The target is a helix-turn-helix domain protein from Pirellula sp. SH-Sr6A.

Target sequence: MGRPAKEIDQSTYSGRFAVRLRTLREKAGLTIDDVAERITQTGYQCTSRTVYRWEDGSRFPSVDMLPEIAKALGESIRNLFPAS

Starting antibody Fv, with VH and VL each numbered sequentially: VH: EVKLEESGGGLVQPGGSMKLSCATSGFTFSNYWMDWVRQSPEKGLEWVAEIDNQNNNYATYYAESVKGRFTISRDDSKRRVYLQMNTLRAEDTGIYYCTGESAVASALAYWGQGTLVTVSA VL: DVVMTQTPLSLPVSLGNQASISCRSSQSLQYDDGKYLFHWYLQKPGQSPKLLIYKASKLASGVPDRFSGSGSGTDFTLKISRVEAEDLGVYFCSQNLHDSITFGSGTKLEIK

The predicted pose of the binder on its target:
Amino acid sequence: MGRPAKEIDQSTYSGRFAVRLRTLREKAGLTIDDVAERITQTGYQCTSRTVYRWEDGSRFPSVDMLPEIAKALGESIRNLFPAS
Amino acid sequence: EVKLEESGGGLVQPGGSMKLSCATSGFTFSNYWMDWVRQSPEKGLEWVAEIDNQNNNYATYYAESVKGRFTISRDDSKRRVYLQMNTLRAEDTGIYYCTGESAVASALAYWGQGTLVTVSA
Amino acid sequence: DVVMTQTPLSLPVSLGNQASISCRSSQSLQYDDGKYLFHWYLQKPGQSPKLLIYKASKLASGVPDRFSGSGSGTDFTLKISRVEAEDLGVYFCSQNLHDSITFGSGTKLEIK
Repeated sequence: MGRPAKEIDQSTYSGRFAVRLRTLREKAGLTIDDVAERITQTGYQCTSRTVYRWEDGSRFPSVDMLPEIAKALGESIRNLFPAS
Repeated sequence: EVKLEESGGGLVQPGGSMKLSCATSGFTFSNYWMDWVRQSPEKGLEWVAEIDNQNNNYATYYAESVKGRFTISRDDSKRRVYLQMNTLRAEDTGIYYCTGESAVASALAYWGQGTLVTVSA
Repeated sequence: DVVMTQTPLSLPVSLGNQASISCRSSQSLQYDDGKYLFHWYLQKPGQSPKLLIYKASKLASGVPDRFSGSGSGTDFTLKISRVEAEDLGVYFCSQNLHDSITFGSGTKLEIK
């Protein structure tokens, strides 16, 4: 937790999804740059700005990005989703 | 070689409409999100609008000064991005650049030559 | 919107001398520990802006090493160690961390 977390409205599922993405990335020991680079290497353009905005809830990935995000984090697609 | 070429600028009266186009080549356009940035002597560089690629649902974003008046769009099959400008005002006068963000830089690295829009009675 | 304040607005320098340009943002530009979405652009006369330095300190492709960038948080600096005639133009700072991309008002570098 090397930066201040933006307050995210967790009353919505999309807000909880954003928080979970950050939690999974930090659990994996990956920086935002690491995730962006891993996704870009698969042929999908992804920048540090994009990953940051997924994690602060201001922008959300499409369904087509979910497999690439899961792969970059070393997670199953199912584990990207909060239980509720 | 990445090339961005804007067109569609010119003289228009206040309250009028104009559509800018940007032709792109030299990169896989469908993978890129695209931006419009304008420049005037009075206000300098101002970001105007952004449209994401398909992987981010073609989401659009607008500067507050243009919300409700401007619409950014894209046609991936033609490798073009557009800016529909309605209800034009004198403060919209400027050179409009089509721009693209580089993945490595996470910054606007690609710029066209610009097209001049003049809003004057 | 994040306000980007550049100083000075005009910078006359002699060839071979050092130049220094400052930019301050109204909000932190940190996206990760020690990392910032802050950039410098150079617009030469009659040309569109070109990316010069990205993420505060990294040189864009083809940019000579006499250019350097530094700073943290809200305060950033561009330095040119030995100004050359080709460096003439207007330098803009920019941030793209927050919702709207914003730019400084520019610093015109004038060669004496």

All structures and effects described here come from computational prediction, and none has been measured in a laboratory.

Step 1, VH N55I in CDR-H2, is predicted to be beneficial. The asparagine lies against target Y44 and M65. Isoleucine keeps these contacts and a backbone-to-backbone hydrogen bond with target S62, and also reaches target C46 and W54, which suggests that a nonpolar side chain better suits this largely hydrophobic patch. Nearby, VH N53 and N56 gain hydrogen bonds to the target, although VH E101 and S106 lose theirs to target T47. The mutation enters the working design.

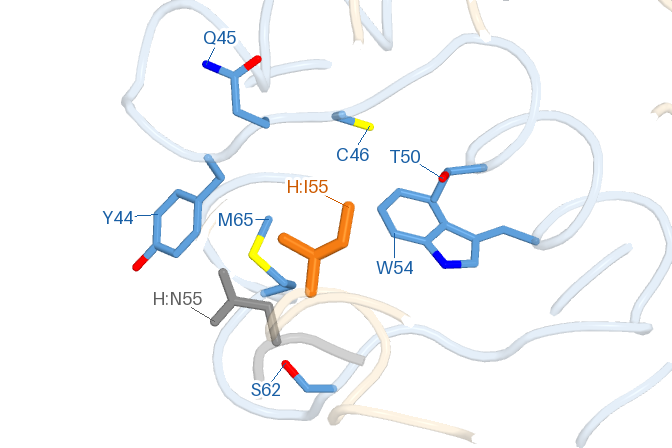
VH N55I is shown with target Y44, C46, W54, S62 and M65, with the old side chain gray, the new one orange and target residues blue. In every panel, a dashed line is a polar contact in that particular model; the text follows the consensus of the predictions, so the two can differ.

In step 2, VL K55L in CDR-L2 is predicted to be deleterious. The lysine donates a hydrogen bond to target S48 and sits near the acidic target D33, whereas leucine makes no stable contact. This polar site probably needs the charged amine, and the lysine is retained.

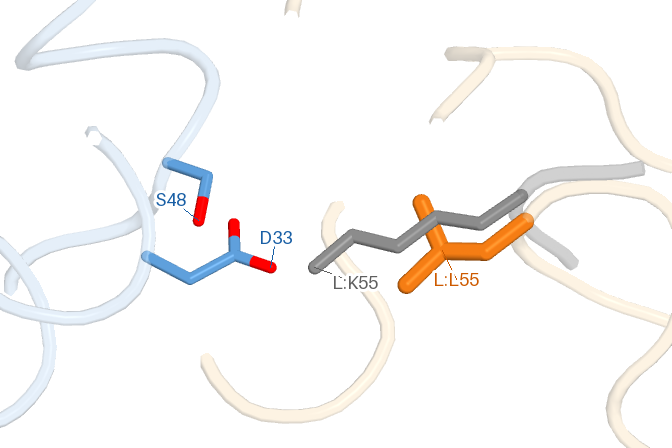
VL K55L is shown with target D33 and S48.

Step 3 introduces VL I101S in CDR-L3, with a neutral predicted effect. Isoleucine only grazes target R49 and serine has no lasting contact, so there appears to be little to lose. The mutation is not carried forward.

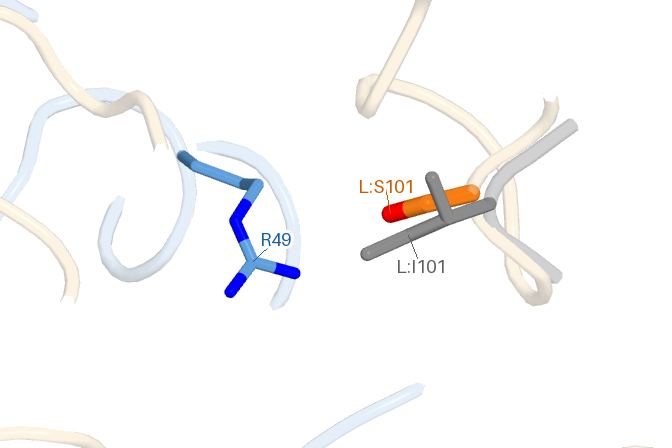
VL I101S appears beside target R49.

VH N56L in CDR-H2, tested in step 4, is predicted to be deleterious. Leucine cannot reproduce the asparagine's hydrogen bond to target W54 and finds no steady contact of its own. VH W33 also loses its packing against target Q45 and C46. A polar group seems useful here, even beside a hydrophobic patch, and the asparagine stays.

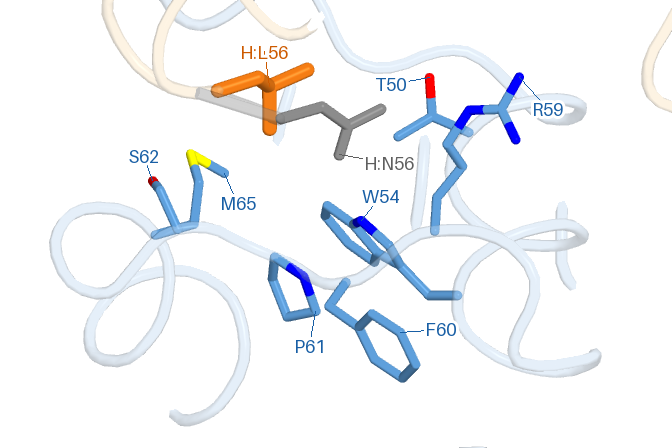
VH N56L is drawn among target T50, W54, R59, S62 and M65.

For step 5, VL D33E in CDR-L1, the prediction is neutral. Aspartate rests against target M1 and G2, and the longer glutamate gives up these contacts, implying that the target's extreme N terminus contributes little through this position. The working design is unchanged.

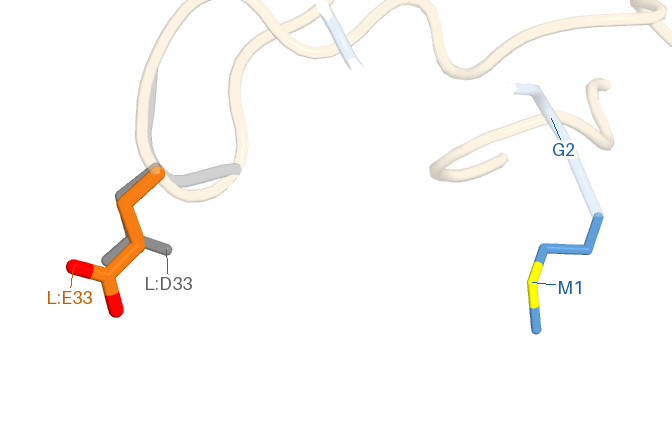
VL D33E is shown near target M1 and G2.

Step 6, VL N96E in CDR-L3, is predicted to be deleterious and is discarded. The binder's backbone still hydrogen-bonds to target R49, but the asparagine's packing against that arginine disappears. Glutamate forms no salt bridge in return, so fit may matter more here than complementary charge.

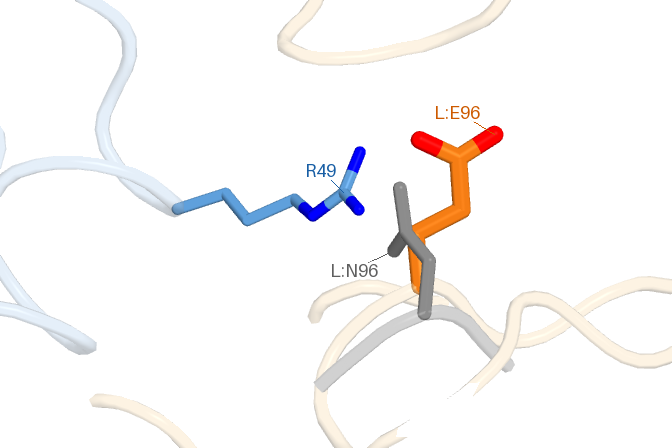
VL N96E is drawn with target R49.

In step 7, VL D32E in CDR-L1 is predicted to be neutral. Aspartate hydrogen-bonds to the backbone of target I32. Glutamate preserves this bond, packs against target T31 and I32, bonds to the backbone of target D33 and forms a salt bridge with target R25. It also approaches the negative charge of target D33, which may cancel those gains. Aspartate remains in the working design.

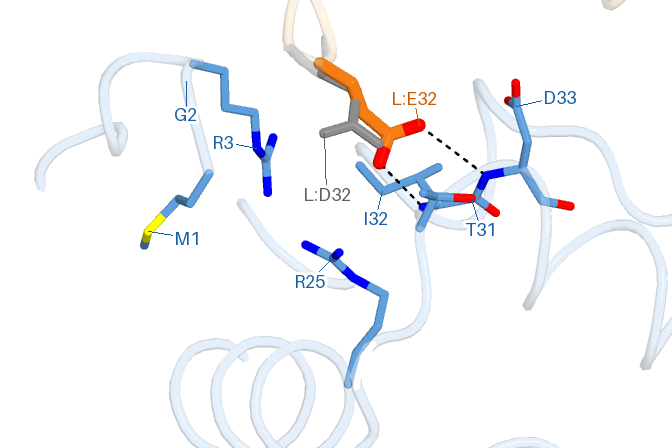
VL D32E appears with target R25, T31, I32 and D33.

Step 8 tests VL D32I at the same position, and the predicted effect is deleterious. Isoleucine lies against target I32 and D33, but its side chain cannot accept the backbone hydrogen bond. The bond from VL K55 to target S48 is lost too. Nonpolar contact apparently does not compensate, and the mutation is dropped.

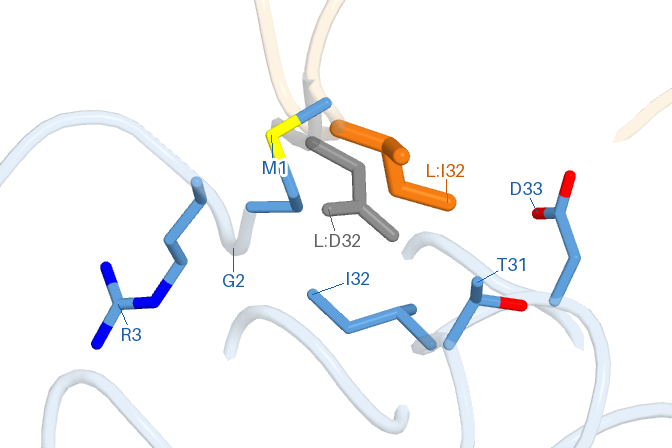
VL D32I is shown beside target T31, I32 and D33.

At step 9, VL L97R in CDR-L3 is predicted to be deleterious. Leucine packs against target Y52. Arginine does the same while adding a hydrogen bond to that tyrosine and another from its own backbone to target R53, so the contacts do not explain the result. Leucine is kept.

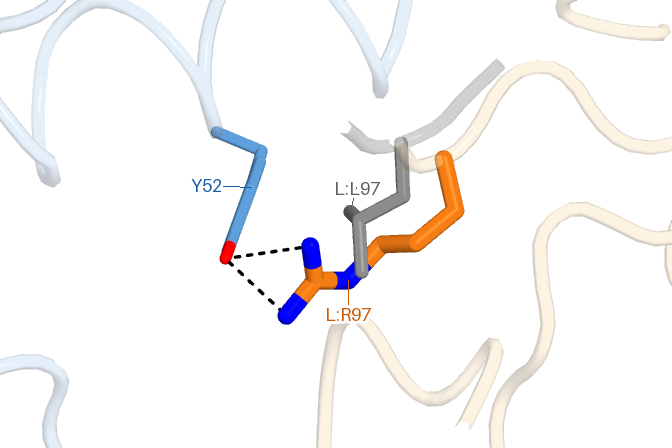
VL L97R is drawn next to target Y52.

A neutral effect is predicted for step 10, VH A103W in CDR-H3. Alanine sits at the edge of target Q45, C46 and T47, while tryptophan extends to target E37 and T40. VH N31 gains contacts with the adjoining target loop, but VH W33, N53 and I55 lose some of theirs. The exchange seems roughly even, and the mutation is not adopted.

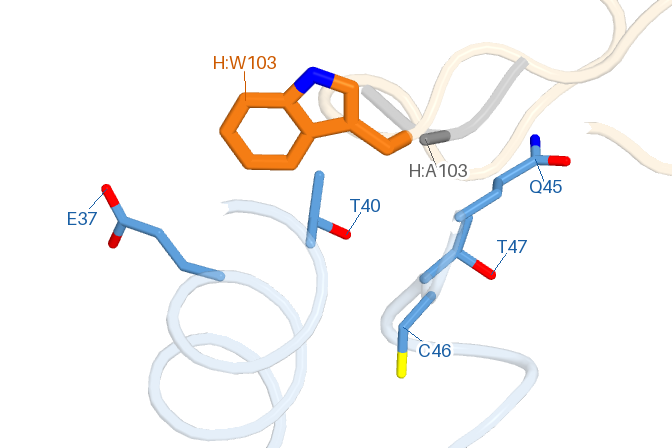
VH A103W appears with target E37, T40, Q45, C46 and T47.

Step 11, VH N56F in CDR-H2, is predicted to be deleterious and is set aside. Phenylalanine trades the hydrogen bond to target W54 for packing against target T50, W54 and M65. Meanwhile VH I55 loses contact with target C46 and W54, suggesting that the ring competes with its neighbor. Leucine and phenylalanine both remove the hydrogen bond, a plausible shared cause.

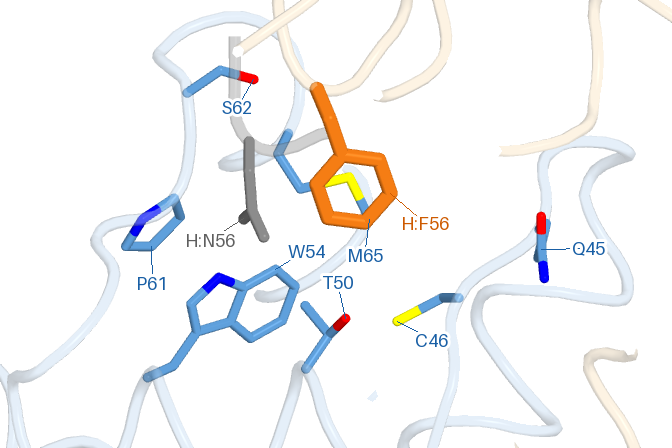
VH N56F is shown among target C46, T50, W54, S62 and M65.

For VL D32Y in CDR-L1, step 12, the prediction is deleterious. Tyrosine contacts target T31 and I32 but lacks the aspartate's bond to the target backbone, and VL K55 again loses its bond to target S48. Together with the glutamate and isoleucine results, this points to a preference for a carboxylate. The aspartate stays.

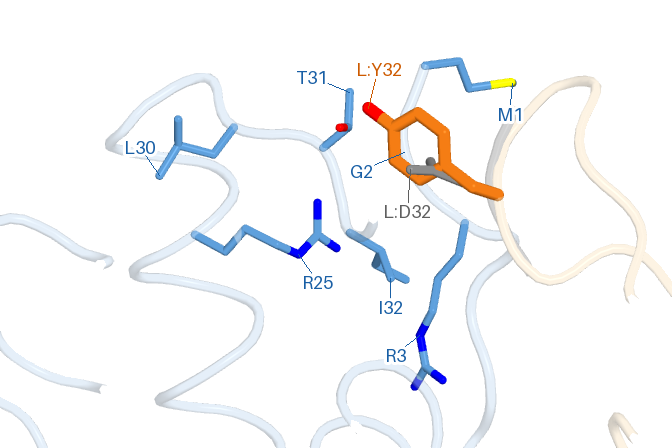
VL D32Y is drawn with target R25, L30, T31 and I32.

Step 13 places VH E101Y in CDR-H3 and is predicted to be deleterious. Glutamate touches target T47 and forms a salt bridge with target R49. Tyrosine packs against and hydrogen-bonds to the arginine, and its backbone bonds to target Q45, but these contacts probably cannot replace the charge pair. The working design keeps glutamate.

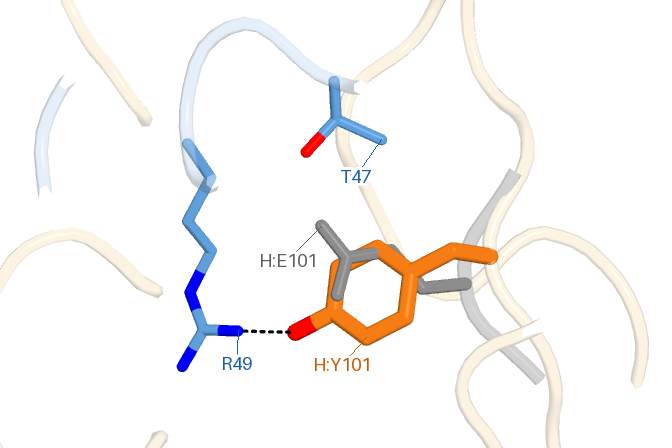
VH E101Y appears beside target T47 and R49.

In step 14, VH W33I in CDR-H1 is predicted to be beneficial. Tryptophan lies along target Q45, C46 and T47, whereas isoleucine only brushes target T47 and T50. VH N31 gains a hydrogen bond to the backbone of target G43, but that bond also appears in neutral and deleterious steps. A smaller side chain may let the facing loops settle more easily, although the contacts do not establish this. The mutation joins VH N55I in the working design.

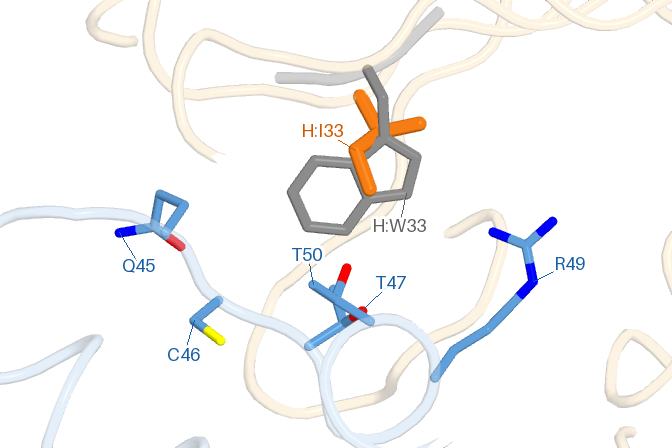
VH W33I is shown with target Q45, C46, T47, R49 and T50.

On this background, step 15 tests VL L37I in CDR-L1, which is predicted to be deleterious. Leucine packs against target R49, while isoleucine holds no steady contact. As the two are isomers, the position of the branch probably determines whether the side chain reaches the arginine. Leucine is retained.

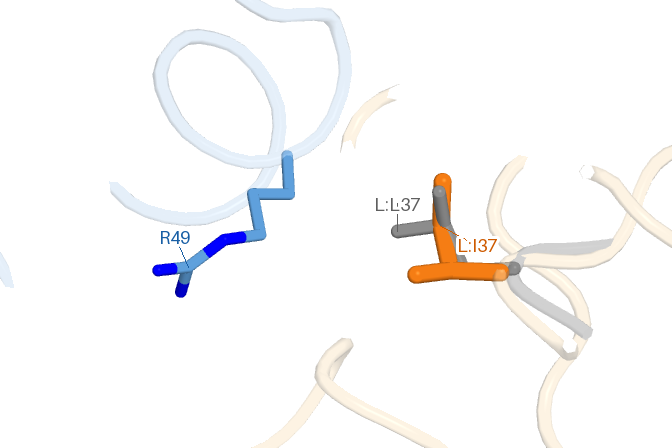
VL L37I is drawn near target R49.

Step 16, VL D33R in CDR-L1, is predicted to be neutral. Arginine loses the aspartate's contact with target G2, and VL Q30 and Y31 lose contacts with target R3. Tolerance of both glutamate and a charge reversal suggests that this position is peripheral. The mutation is not kept.

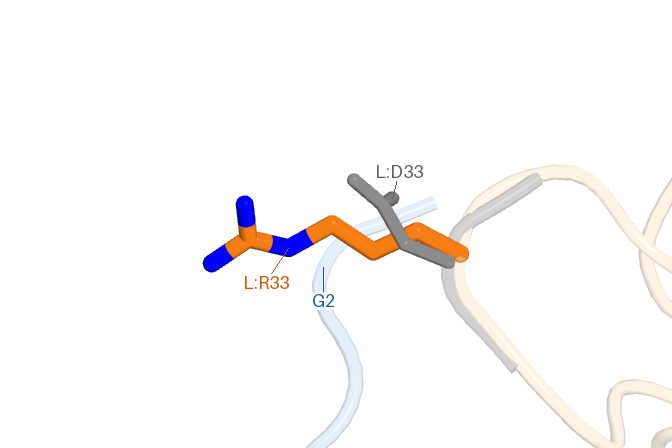
VL D33R appears next to target G2.

The best design overall carries VH W33I/N55I with an unchanged VL, and its predicted interface is far better than that of the starting antibody.

Final sequence: VH: EVKLEESGGGLVQPGGSMKLSCATSGFTFSNYIMDWVRQSPEKGLEWVAEIDNQINNYATYYAESVKGRFTISRDDSKRRVYLQMNTLRAEDTGIYYCTGESAVASALAYWGQGTLVTVSA VL: DVVMTQTPLSLPVSLGNQASISCRSSQSLQYDDGKYLFHWYLQKPGQSPKLLIYKASKLASGVPDRFSGSGSGTDFTLKISRVEAEDLGVYFCSQNLHDSITFGSGTKLEIK

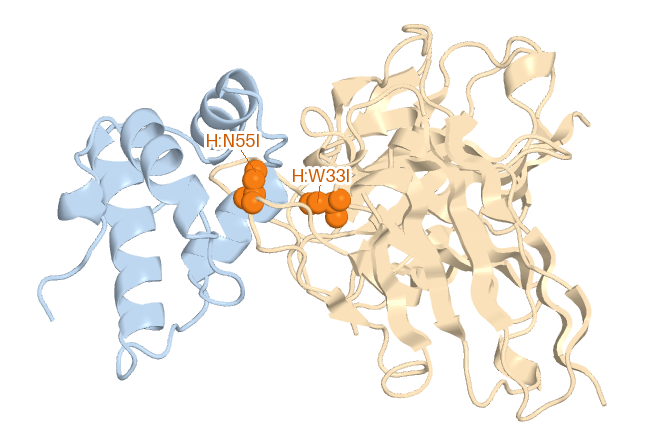
The final complex is shown with the target pale blue, the binder pale orange and the side chains of VH W33I/N55I as orange spheres.

Against this target, the predictions favor a hydrophobic side chain such as isoleucine at VH 55, facing target Y44, C46, W54 and M65, with asparagine at VH 56 to bond to the tryptophan. At VH 33 they prefer isoleucine to the bulkier tryptophan. Target R49 is best served by an acid at VH 101 and close packing from VL L37 and N96. Elsewhere, the predictions favor a carboxylate at VL 32 for the backbone of target I32, lysine at VL 55 for target D33 and S48, and leucine at VL 97 against target Y52. VH E50, VH Y61 and VL Y31 also contribute to the modelled interface, but remain untested.

The mutations tried at VL 33, VL 101 and VH 103 make little predicted difference. The changes to avoid, according to the predictions, are hydrophobic or aromatic replacements at VH 56, VH 101, VL 32 and VL 55, arginine at VL 97, and mutations that loosen the packing around target R49.